The target is a HEPN domain-containing protein from Dyadobacter.

Target sequence: MAHTEDHLRQATRNLKFLENINQLVTDSLDWQVTTCFYTALHLINAHLANFGMQYKTHHDVDDAINPAHRLSPCKISEDTYKAYKMLYNLSRRSRYLVMVTNNRVVDTGKAELTYCKHQARALRHLNTVLEFYCGQYDAKISLVKIMCGGGDWGCKSSTLLTLVVLKK

Starting minibinder sequence: SKELLKDMVDFMAEIMEDDGEFSPPDNKLLLKIMEFMPKETGDPEAKKLVEKFKNDPDKRKAIMKAFIKIMQKLVS

Predicted complex (target, then binder):
Amino acid sequence: MAHTEDHLRQATRNLKFLENINQLVTDSLDWQVTTCFYTALHLINAHLANFGMQYKTHHDVDDAINPAHRLSPCKISEDTYKAYKMLYNLSRRSRYLVMVTNNRVVDTGKAELTYCKHQARALRHLNTVLEFYCGQYDAKISLVKIMCGGGDWGCKSSTLLTLVVLKK
Amino acid sequence: SKELLKDMVDFMAEIMEDDGEFSPPDNKLLLKIMEFMPKETGDPEAKKLVEKFKNDPDKRKAIMKAFIKIMQKLVS
Repeated sequence: MAHTEDHLRQATRNLKFLENINQLVTDSLDWQVTTCFYTALHLINAHLANFGMQYKTHHDVDDAINPAHRLSPCKISEDTYKAYKMLYNLSRRSRYLVMVTNNRVVDTGKAELTYCKHQARALRHLNTVLEFYCGQYDAKISLVKIMCGGGDWGCKSSTLLTLVVLKK
Repeated sequence: SKELLKDMVDFMAEIMEDDGEFSPPDNKLLLKIMEFMPKETGDPEAKKLVEKFKNDPDKRKAIMKAFIKIMQKLVS
């Protein structure tokens, strides 16, 4: 069983990877969106581990944390759950030949490009999950500085959970 | 740097493990990472595996495992 500390260590490593590819790898917005999702997933798994829970599938994780699901043992806030689900959908959009349109998954036979607006949304949602975990558990997670190329960025906070947005 | 390349290999492995039953032949992100890494190392065997990955969708999991193994050796 992976412990809370193992998940937090991996989330921290993923944040550093996100910072590095943001700065060093041209045309990596799809990598960044996916890394945002896996960072958030490890934060959610750390939350589940604090309840002594571990699940192998995304469906089981979803069921365990869903605030609207009566039997969910490890409910999180509605805002955090929505942020996590948006990250999941953004990550799949960036990885597969599947399009999400009007809250529906549509297989188009071709992949969608990842733009700065998707990166900005992913960063904002990751910040929501970070704020949840750090607020709930009084945890300290290292700051990273991410250049966001425009559009709607995900963070307004001046704390560790604030992503530094640089003008393009 | 070898540390960034190691993180990329670990990132690919995490995606592949997570996508297990959902590893469609057209996982564009994995292909994009696979194409990026041989350019940085220049390894001809890795480049051959990238072409096999593109052209042999039925064997993509096996090809990805071989690619990860080669890259782990190169970055160790």

All structures and effects on binding described here are computational predictions, not measurements.

The first mutant is D7Q+E14Q+K28A. In the starting binder, Asp7 touches target Arg13 and Phe17, Glu14 touches target Tyr38 and His42, and Lys28 reaches target Ser94, Arg95, Ala111 and Glu112. After these mutations, the predicted affinity is higher, and all three are carried forward. The binder shifts: Gln7 hydrogen-bonds to target Asn20 and Gln14 to target Asn14 and His42, while Ala28 only grazes target Arg95. The new amides may suit these polar partners, but no single mutation can be credited.

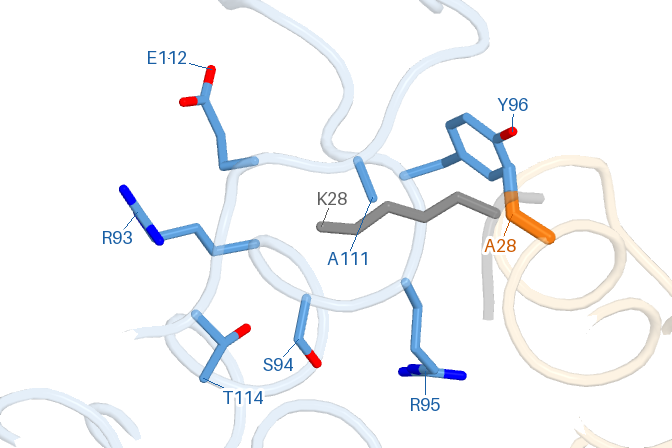
K28A is shown near target Ser94, Arg95, Ala111 and Glu112, with the old side chain gray, the new one orange and target residues blue. Throughout, dashed lines are the polar contacts of just the one model drawn; the text goes by what most predictions agree on, which may be fewer bonds.

Q7Y+Q14N replaces both new glutamines, which contact target Phe17 and Asn20 (Gln7) and target Gln10, Asn14, Tyr38 and His42 (Gln14). Relative to the best design so far, the mutant is predicted to be a poorer binder. Tyr7 lies against target Lys16 and Phe17, and binder Asn14 still bonds to target His42. The hydrogen bonds to the target asparagines disappear, which may explain the decline.

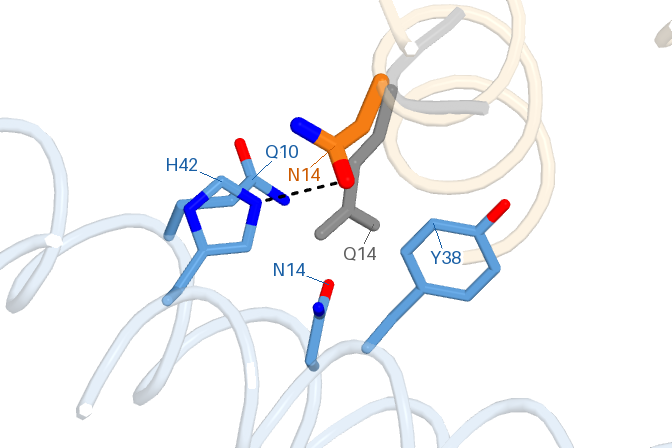
Q14N is shown with target Gln10, Asn14, Tyr38 and His42.

I15W enlarges a binder residue that rests on target Tyr38. The computed affinity declines from that of the best design so far. Trp15 retains that contact and reaches target Arg95, but binder Lys32 leaves target Trp31. The bulky indole may disturb neighboring packing.

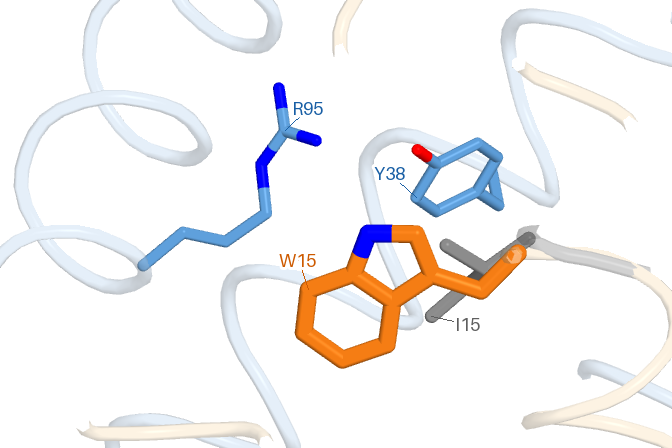
I15W is shown with target Tyr38 and Arg95.

F11W+Q14R+L29I changes the binder's hydrogen-bonding Gln14, along with Phe11, which sits against target Phe17, Thr34 and Thr35, and Leu29, which touches target Asp30, Trp31, Thr34 and Arg95. The predicted effect is strongly detrimental. In a shifted pose, Trp11 loses target Thr35, Ile29 loses target Arg95, and Arg14 lies close to target Arg13. Charge repulsion and poorer packing may both contribute.

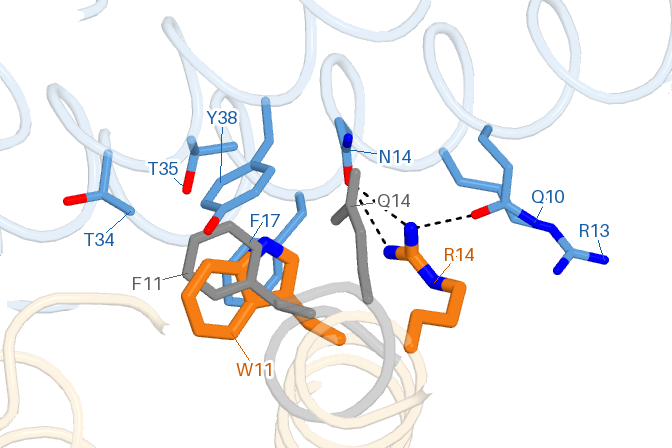
Q14R and F11W are shown near target Gln10, Arg13, Phe17, Thr34 and Thr35.

F36Y+D56N alters binder Phe36, which lies against target Val25 and Trp31, and Asp56, a loop residue with no lasting target contact. In silico, the pair should leave affinity about the same, and it is not retained. Tyr36 keeps the same partners and Asn56 makes no stable contact, suggesting that the ring's packing tolerates an added hydroxyl.

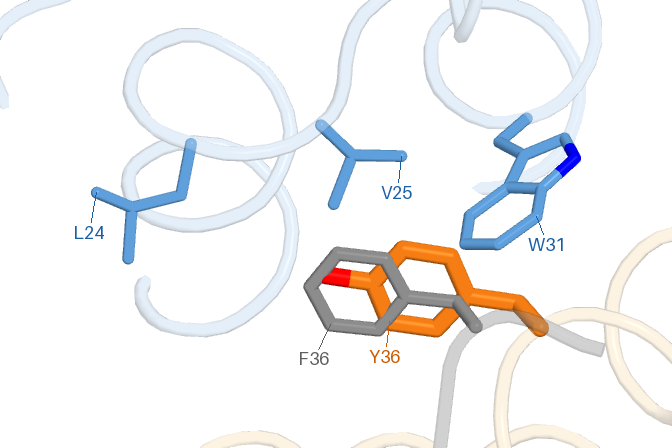
F36Y is shown with target Leu24, Val25 and Trp31.

Q7F replaces the binder glutamine that touches target Phe17 and hydrogen-bonds to target Asn20. With this mutation, the binder likely ranks below the best design so far in predicted affinity. The pose shifts, and Phe7 touches target Lys16, Phe17 and Asn20, while binder Leu4 loses target Phe17. As in the Tyr7 mutant, a ring here appears to sacrifice a hydrogen bond and displace a neighbor.

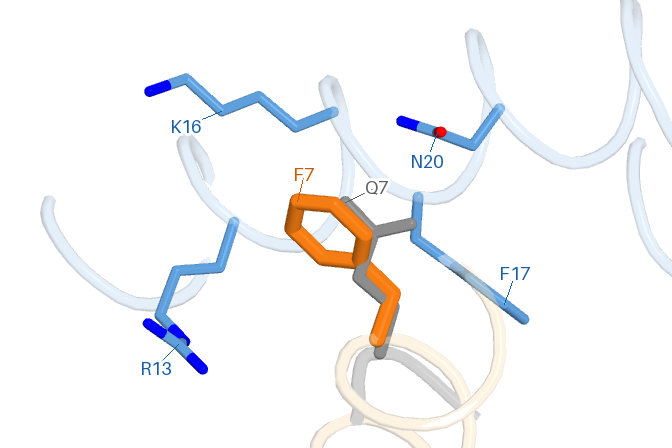
Q7F is shown with target Arg13, Lys16, Phe17 and Asn20.

D10R+D26Y+A28Y affects both binding helices. Binder Asp10 hydrogen-bonds to target Gln10 and forms a salt bridge with target Arg13, while Asp26 pairs with target Arg95, which Ala28 brushes. After these mutations, the predicted affinity is much lower. The binder moves, Arg10 and Tyr28 find no stable partner, and Tyr26 scarcely reaches target Arg95. Removing acidic partners from both target arginines is a plausible cause.

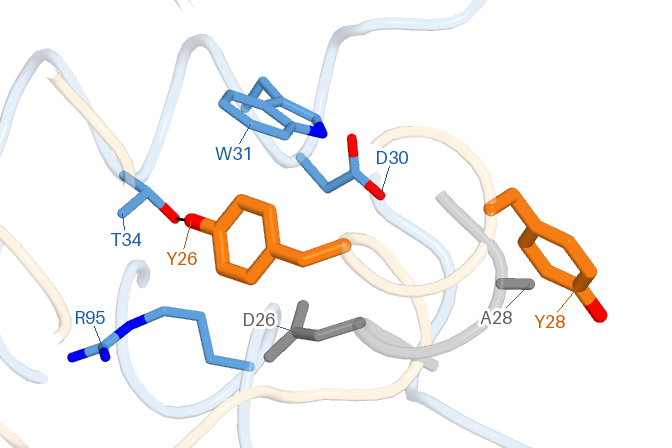
A28Y and D26Y are shown with target Asp30, Trp31, Thr34 and Arg95, with the old binder laid onto the new pose.

F11V+A28D shrinks binder Phe11, seated against target Phe17, Thr34 and Thr35, and puts a charge in place of Ala28, at the edge of target Arg95. Relative to the best design so far, this makes a far poorer predicted binder. The pose shifts, Val11 keeps only target Phe17, and Asp28 has no lasting contact. Valine is probably too short to fill the ring's space, although its effect is not isolated.

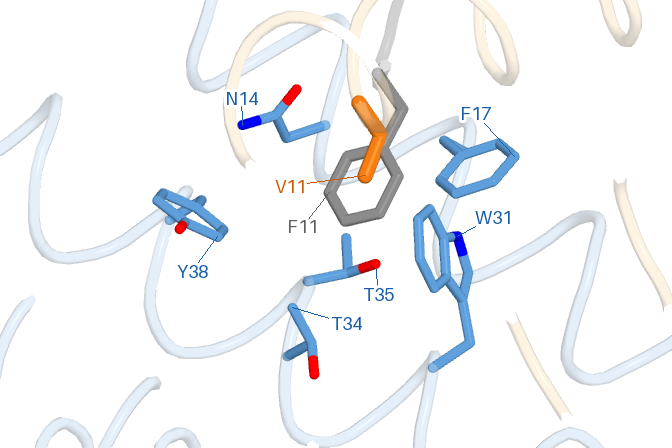
F11V is shown near target Phe17, Trp31, Thr34 and Thr35.

D10W+A28G+F36H replaces the binder residues that contact target Gln10 and Arg13 (Asp10), graze target Arg95 (Ala28) and cover target Val25 and Trp31 (Phe36). The computed affinity shows no clear departure from the best design so far, which stays unchanged. Trp10 lies along target Arg13 and Asn14, Gly28 remains marginal, and His36 keeps only target Trp31. The new packing, with a salt bridge from binder Asp19 to target Arg95, may offset the losses.

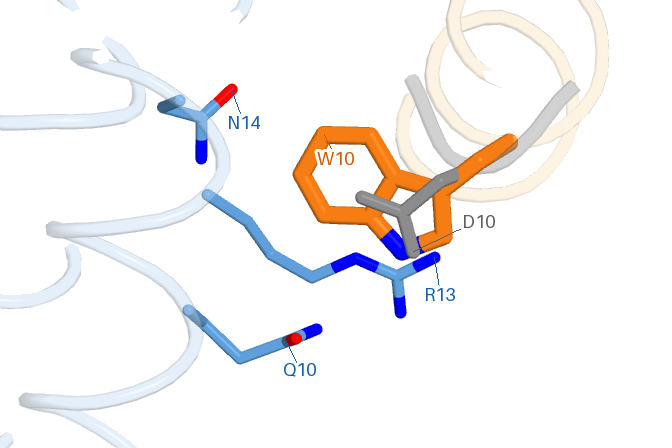
D10W is shown with target Gln10, Arg13 and Asn14.

F11R+D18H changes binder Phe11, in its site against target Phe17, Thr34 and Thr35, and Asp18, which only skims target Tyr38 and Leu41. The prediction for this mutant is strongly unfavorable. The complex cannot be modelled reliably, so no new contacts can be assigned. Placing a charge where a nonpolar ring was packed is a possible cause.

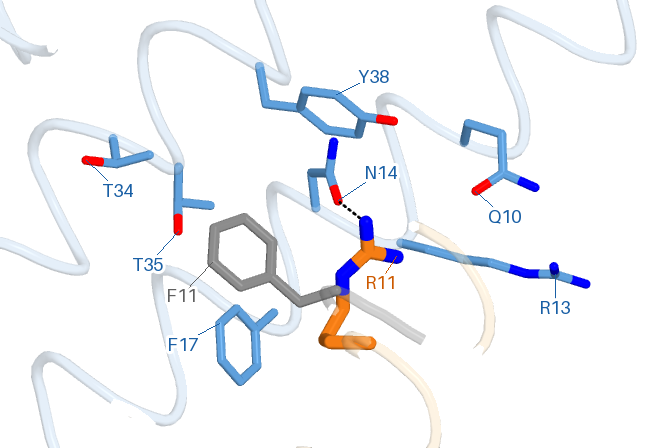
F11R is shown near target Phe17, Thr34, Thr35 and Tyr38.

D10L removes only the binder carboxylate that engages target Gln10 and Arg13. In silico, this should lower affinity. Leu10 makes no persistent target contact, and other contacts are unchanged. Aspartate's polar interactions therefore appear useful, and leucine, unlike tryptophan, offers no packing in exchange.

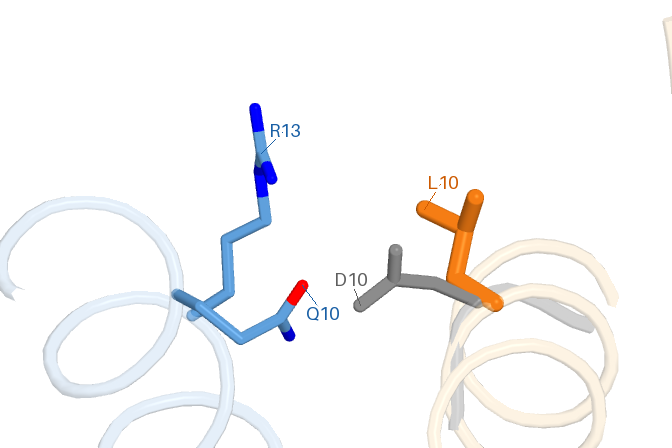
D10L is shown with target Gln10 and Arg13.

F11W+I15L+F36A alters the binder's nonpolar contacts with target Phe17, Thr34 and Thr35 (Phe11), target Tyr38 (Ile15), and target Val25 and Trp31 (Phe36). With these mutations, the binder is expected to rank below the best design so far. Leu15 keeps target Tyr38, but Trp11 loses target Thr35 and Ala36 no longer holds either partner. The reduced packing may account for the decline.

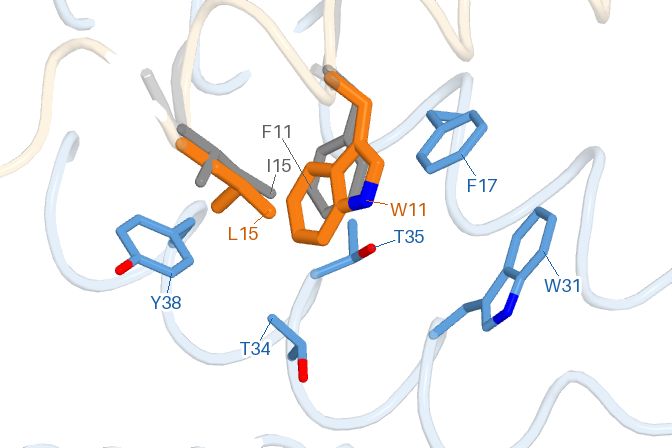
F11W and I15L are shown with target Phe17, Trp31, Thr34, Thr35 and Tyr38.

F11W alone enlarges the binder ring that meets target Phe17, Thr34 and Thr35. After this mutation, the predicted affinity is much lower. Trp11 keeps all these partners and adds a hydrogen bond to target Thr35. The indole may fit the site poorly, but the contacts explain neither the loss nor why it exceeds that of F11W+I15L+F36A.

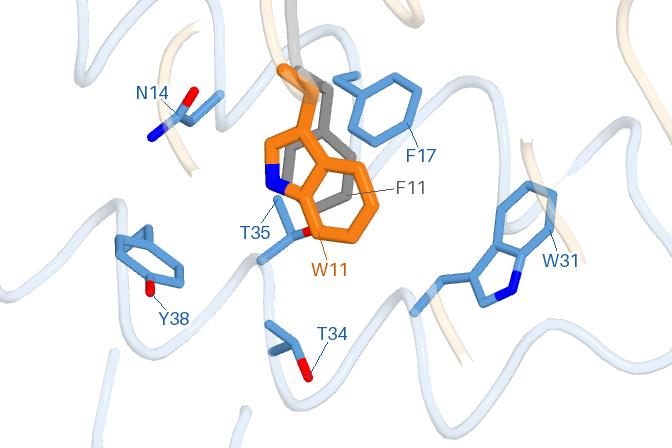
F11W is shown near target Asn14, Phe17, Thr34 and Thr35.

Q7A+D10E+K32L changes binder Gln7, beside target Phe17 and Asn20; Asp10, beside target Gln10 and Arg13; and Lys32, which forms a salt bridge with target Asp30 and lies on target Trp31. Compared with the best design so far, the mutant is predicted to bind far more weakly. In a shifted pose, Ala7 keeps only target Phe17, Glu10 keeps only target Arg13, and Leu32 has no stable partner. Loss of the lysine's charge pairing and of the hydrogen bonds may each contribute.

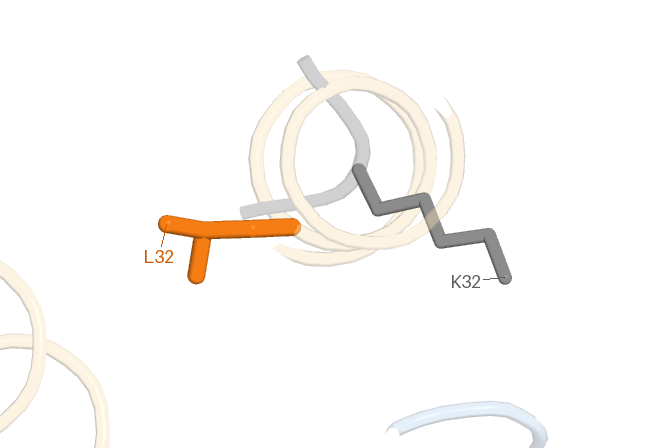
K32L is shown with the old binder laid onto the new pose and no target residue close enough to be drawn.

D10Q+F11Y+F36Q neutralizes binder Asp10, the partner of target Arg13, and adds polarity at Phe11 and Phe36, which rest on the target's Phe17 and Trp31 patches, respectively. The computed affinity falls far below that of the best design so far. Binder Gln10 and Gln36 hardly reach the target, while Tyr11 hydrogen-bonds to target Thr35 but loses target Thr34. The new bond apparently cannot make up for the lost salt bridge and packing.

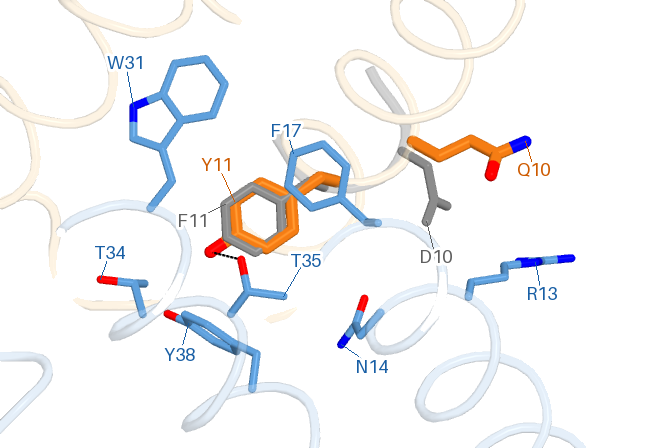
F11Y and D10Q are shown near target Arg13, Phe17, Thr34 and Thr35.

D18A+D26T removes two binder carboxylates: Asp18 skims target Tyr38 and Leu41, and Asp26 forms a salt bridge with target Arg95. The predicted effect is beneficial, and both mutations are carried forward. Ala18 settles against target Tyr38, Thr26 hydrogen-bonds to target Arg95, and binder Pro25 gains contact with target Met99. A methyl group may suit the tyrosine ring better than an unpaired charge does, though neither mutation is tested alone.

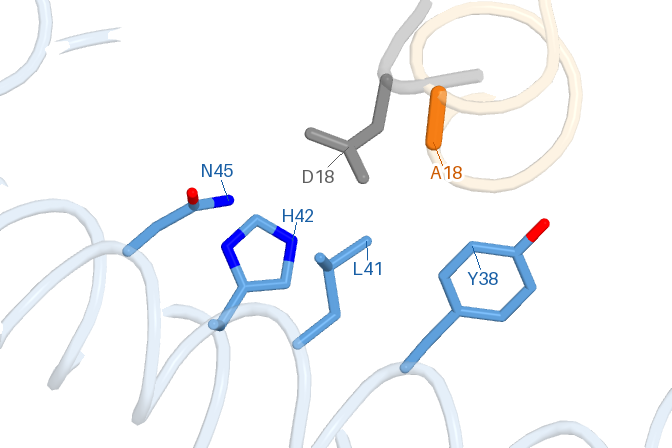
D18A is shown with target Tyr38, Leu41, His42 and Asn45.

A28Q lengthens binder Ala28, which in the best design so far sits against target Val98 and Met99. In silico, the mutation should reduce affinity. Gln28 makes no lasting contact, and binder Pro25 loses target Met99. A small nonpolar side chain probably fits this hydrophobic patch better than a long polar one.

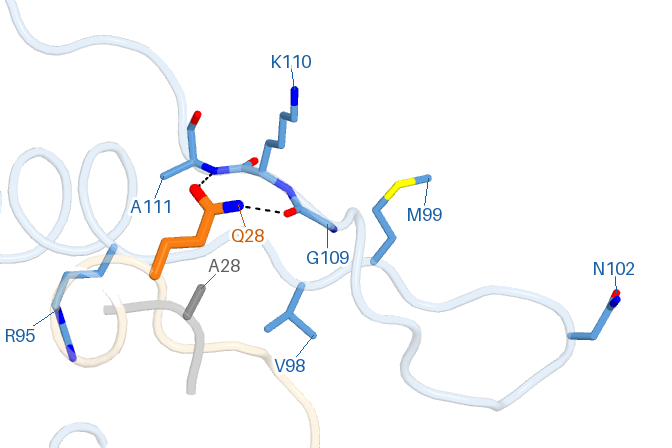
A28Q is shown near target Arg95, Val98, Met99 and Asn102.

D19E extends a binder loop residue that only brushes target Tyr38 and Arg95. With this mutation, the binder likely ranks above the best design so far in predicted affinity, and the change is kept. Glu19 hydrogen-bonds to target Tyr38 and forms a salt bridge with target Arg95. Because the charge is unchanged, the gain probably comes from the reach of the extra methylene.

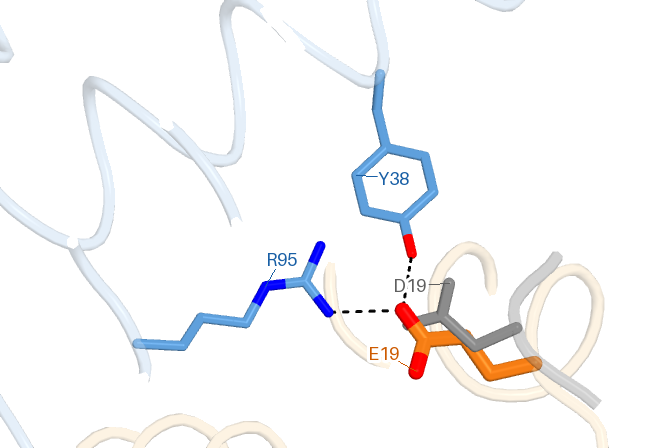
D19E is shown with target Tyr38 and Arg95.

The best design overall is D7Q+E14Q+D18A+D19E+D26T+K28A. It is predicted to bind far better than the starting design, and its interface is modelled with confidence.

Final sequence: SKELLKQMVDFMAQIMEAEGEFSPPTNALLLKIMEFMPKETGDPEAKKLVEKFKNDPDKRKAIMKAFIKIMQKLVS

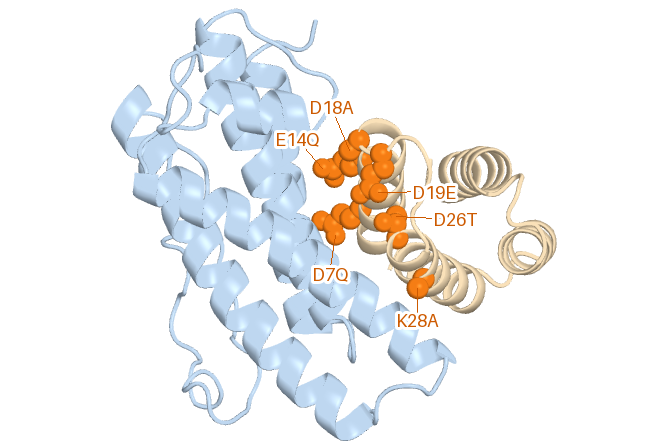
The final complex is shown with the target pale blue, the binder pale orange and the side chains that differ from the start as orange spheres.

Against this target, the predictions favor a closely fitted nonpolar core on two binder helices. Leu4, Met8 and Phe11 cover target Phe17, while Met8, Leu29, Ile33 and Phe36 surround target Trp31. Phenylalanine is strongly preferred at binder position 11: every mutant that replaces it ranks lower, and tryptophan alone causes a large predicted loss. Position 36 is more tolerant and accepts tyrosine. Compact nonpolar residues suit the flanks, with binder Ile15 and Ala18 on target Tyr38, and Ala28 on target Val98 and Met99.

Around this core, the predictions favor polar side chains matched to their partners in length and charge. Binder Gln7 bonds to target Asn20 and Gln14 to target Asn14 and His42. Binder Asp10 pairs with target Arg13, Glu19 and Thr26 engage target Arg95, and Lys32 pairs with target Asp27 and Asp30. Single mutations argue against phenylalanine at binder position 7, leucine at 10, tryptophan at 15 and glutamine at 28. Combined mutants suggest, less directly, avoiding positive charge near target Arg13 and keeping the binder's lysine at position 32.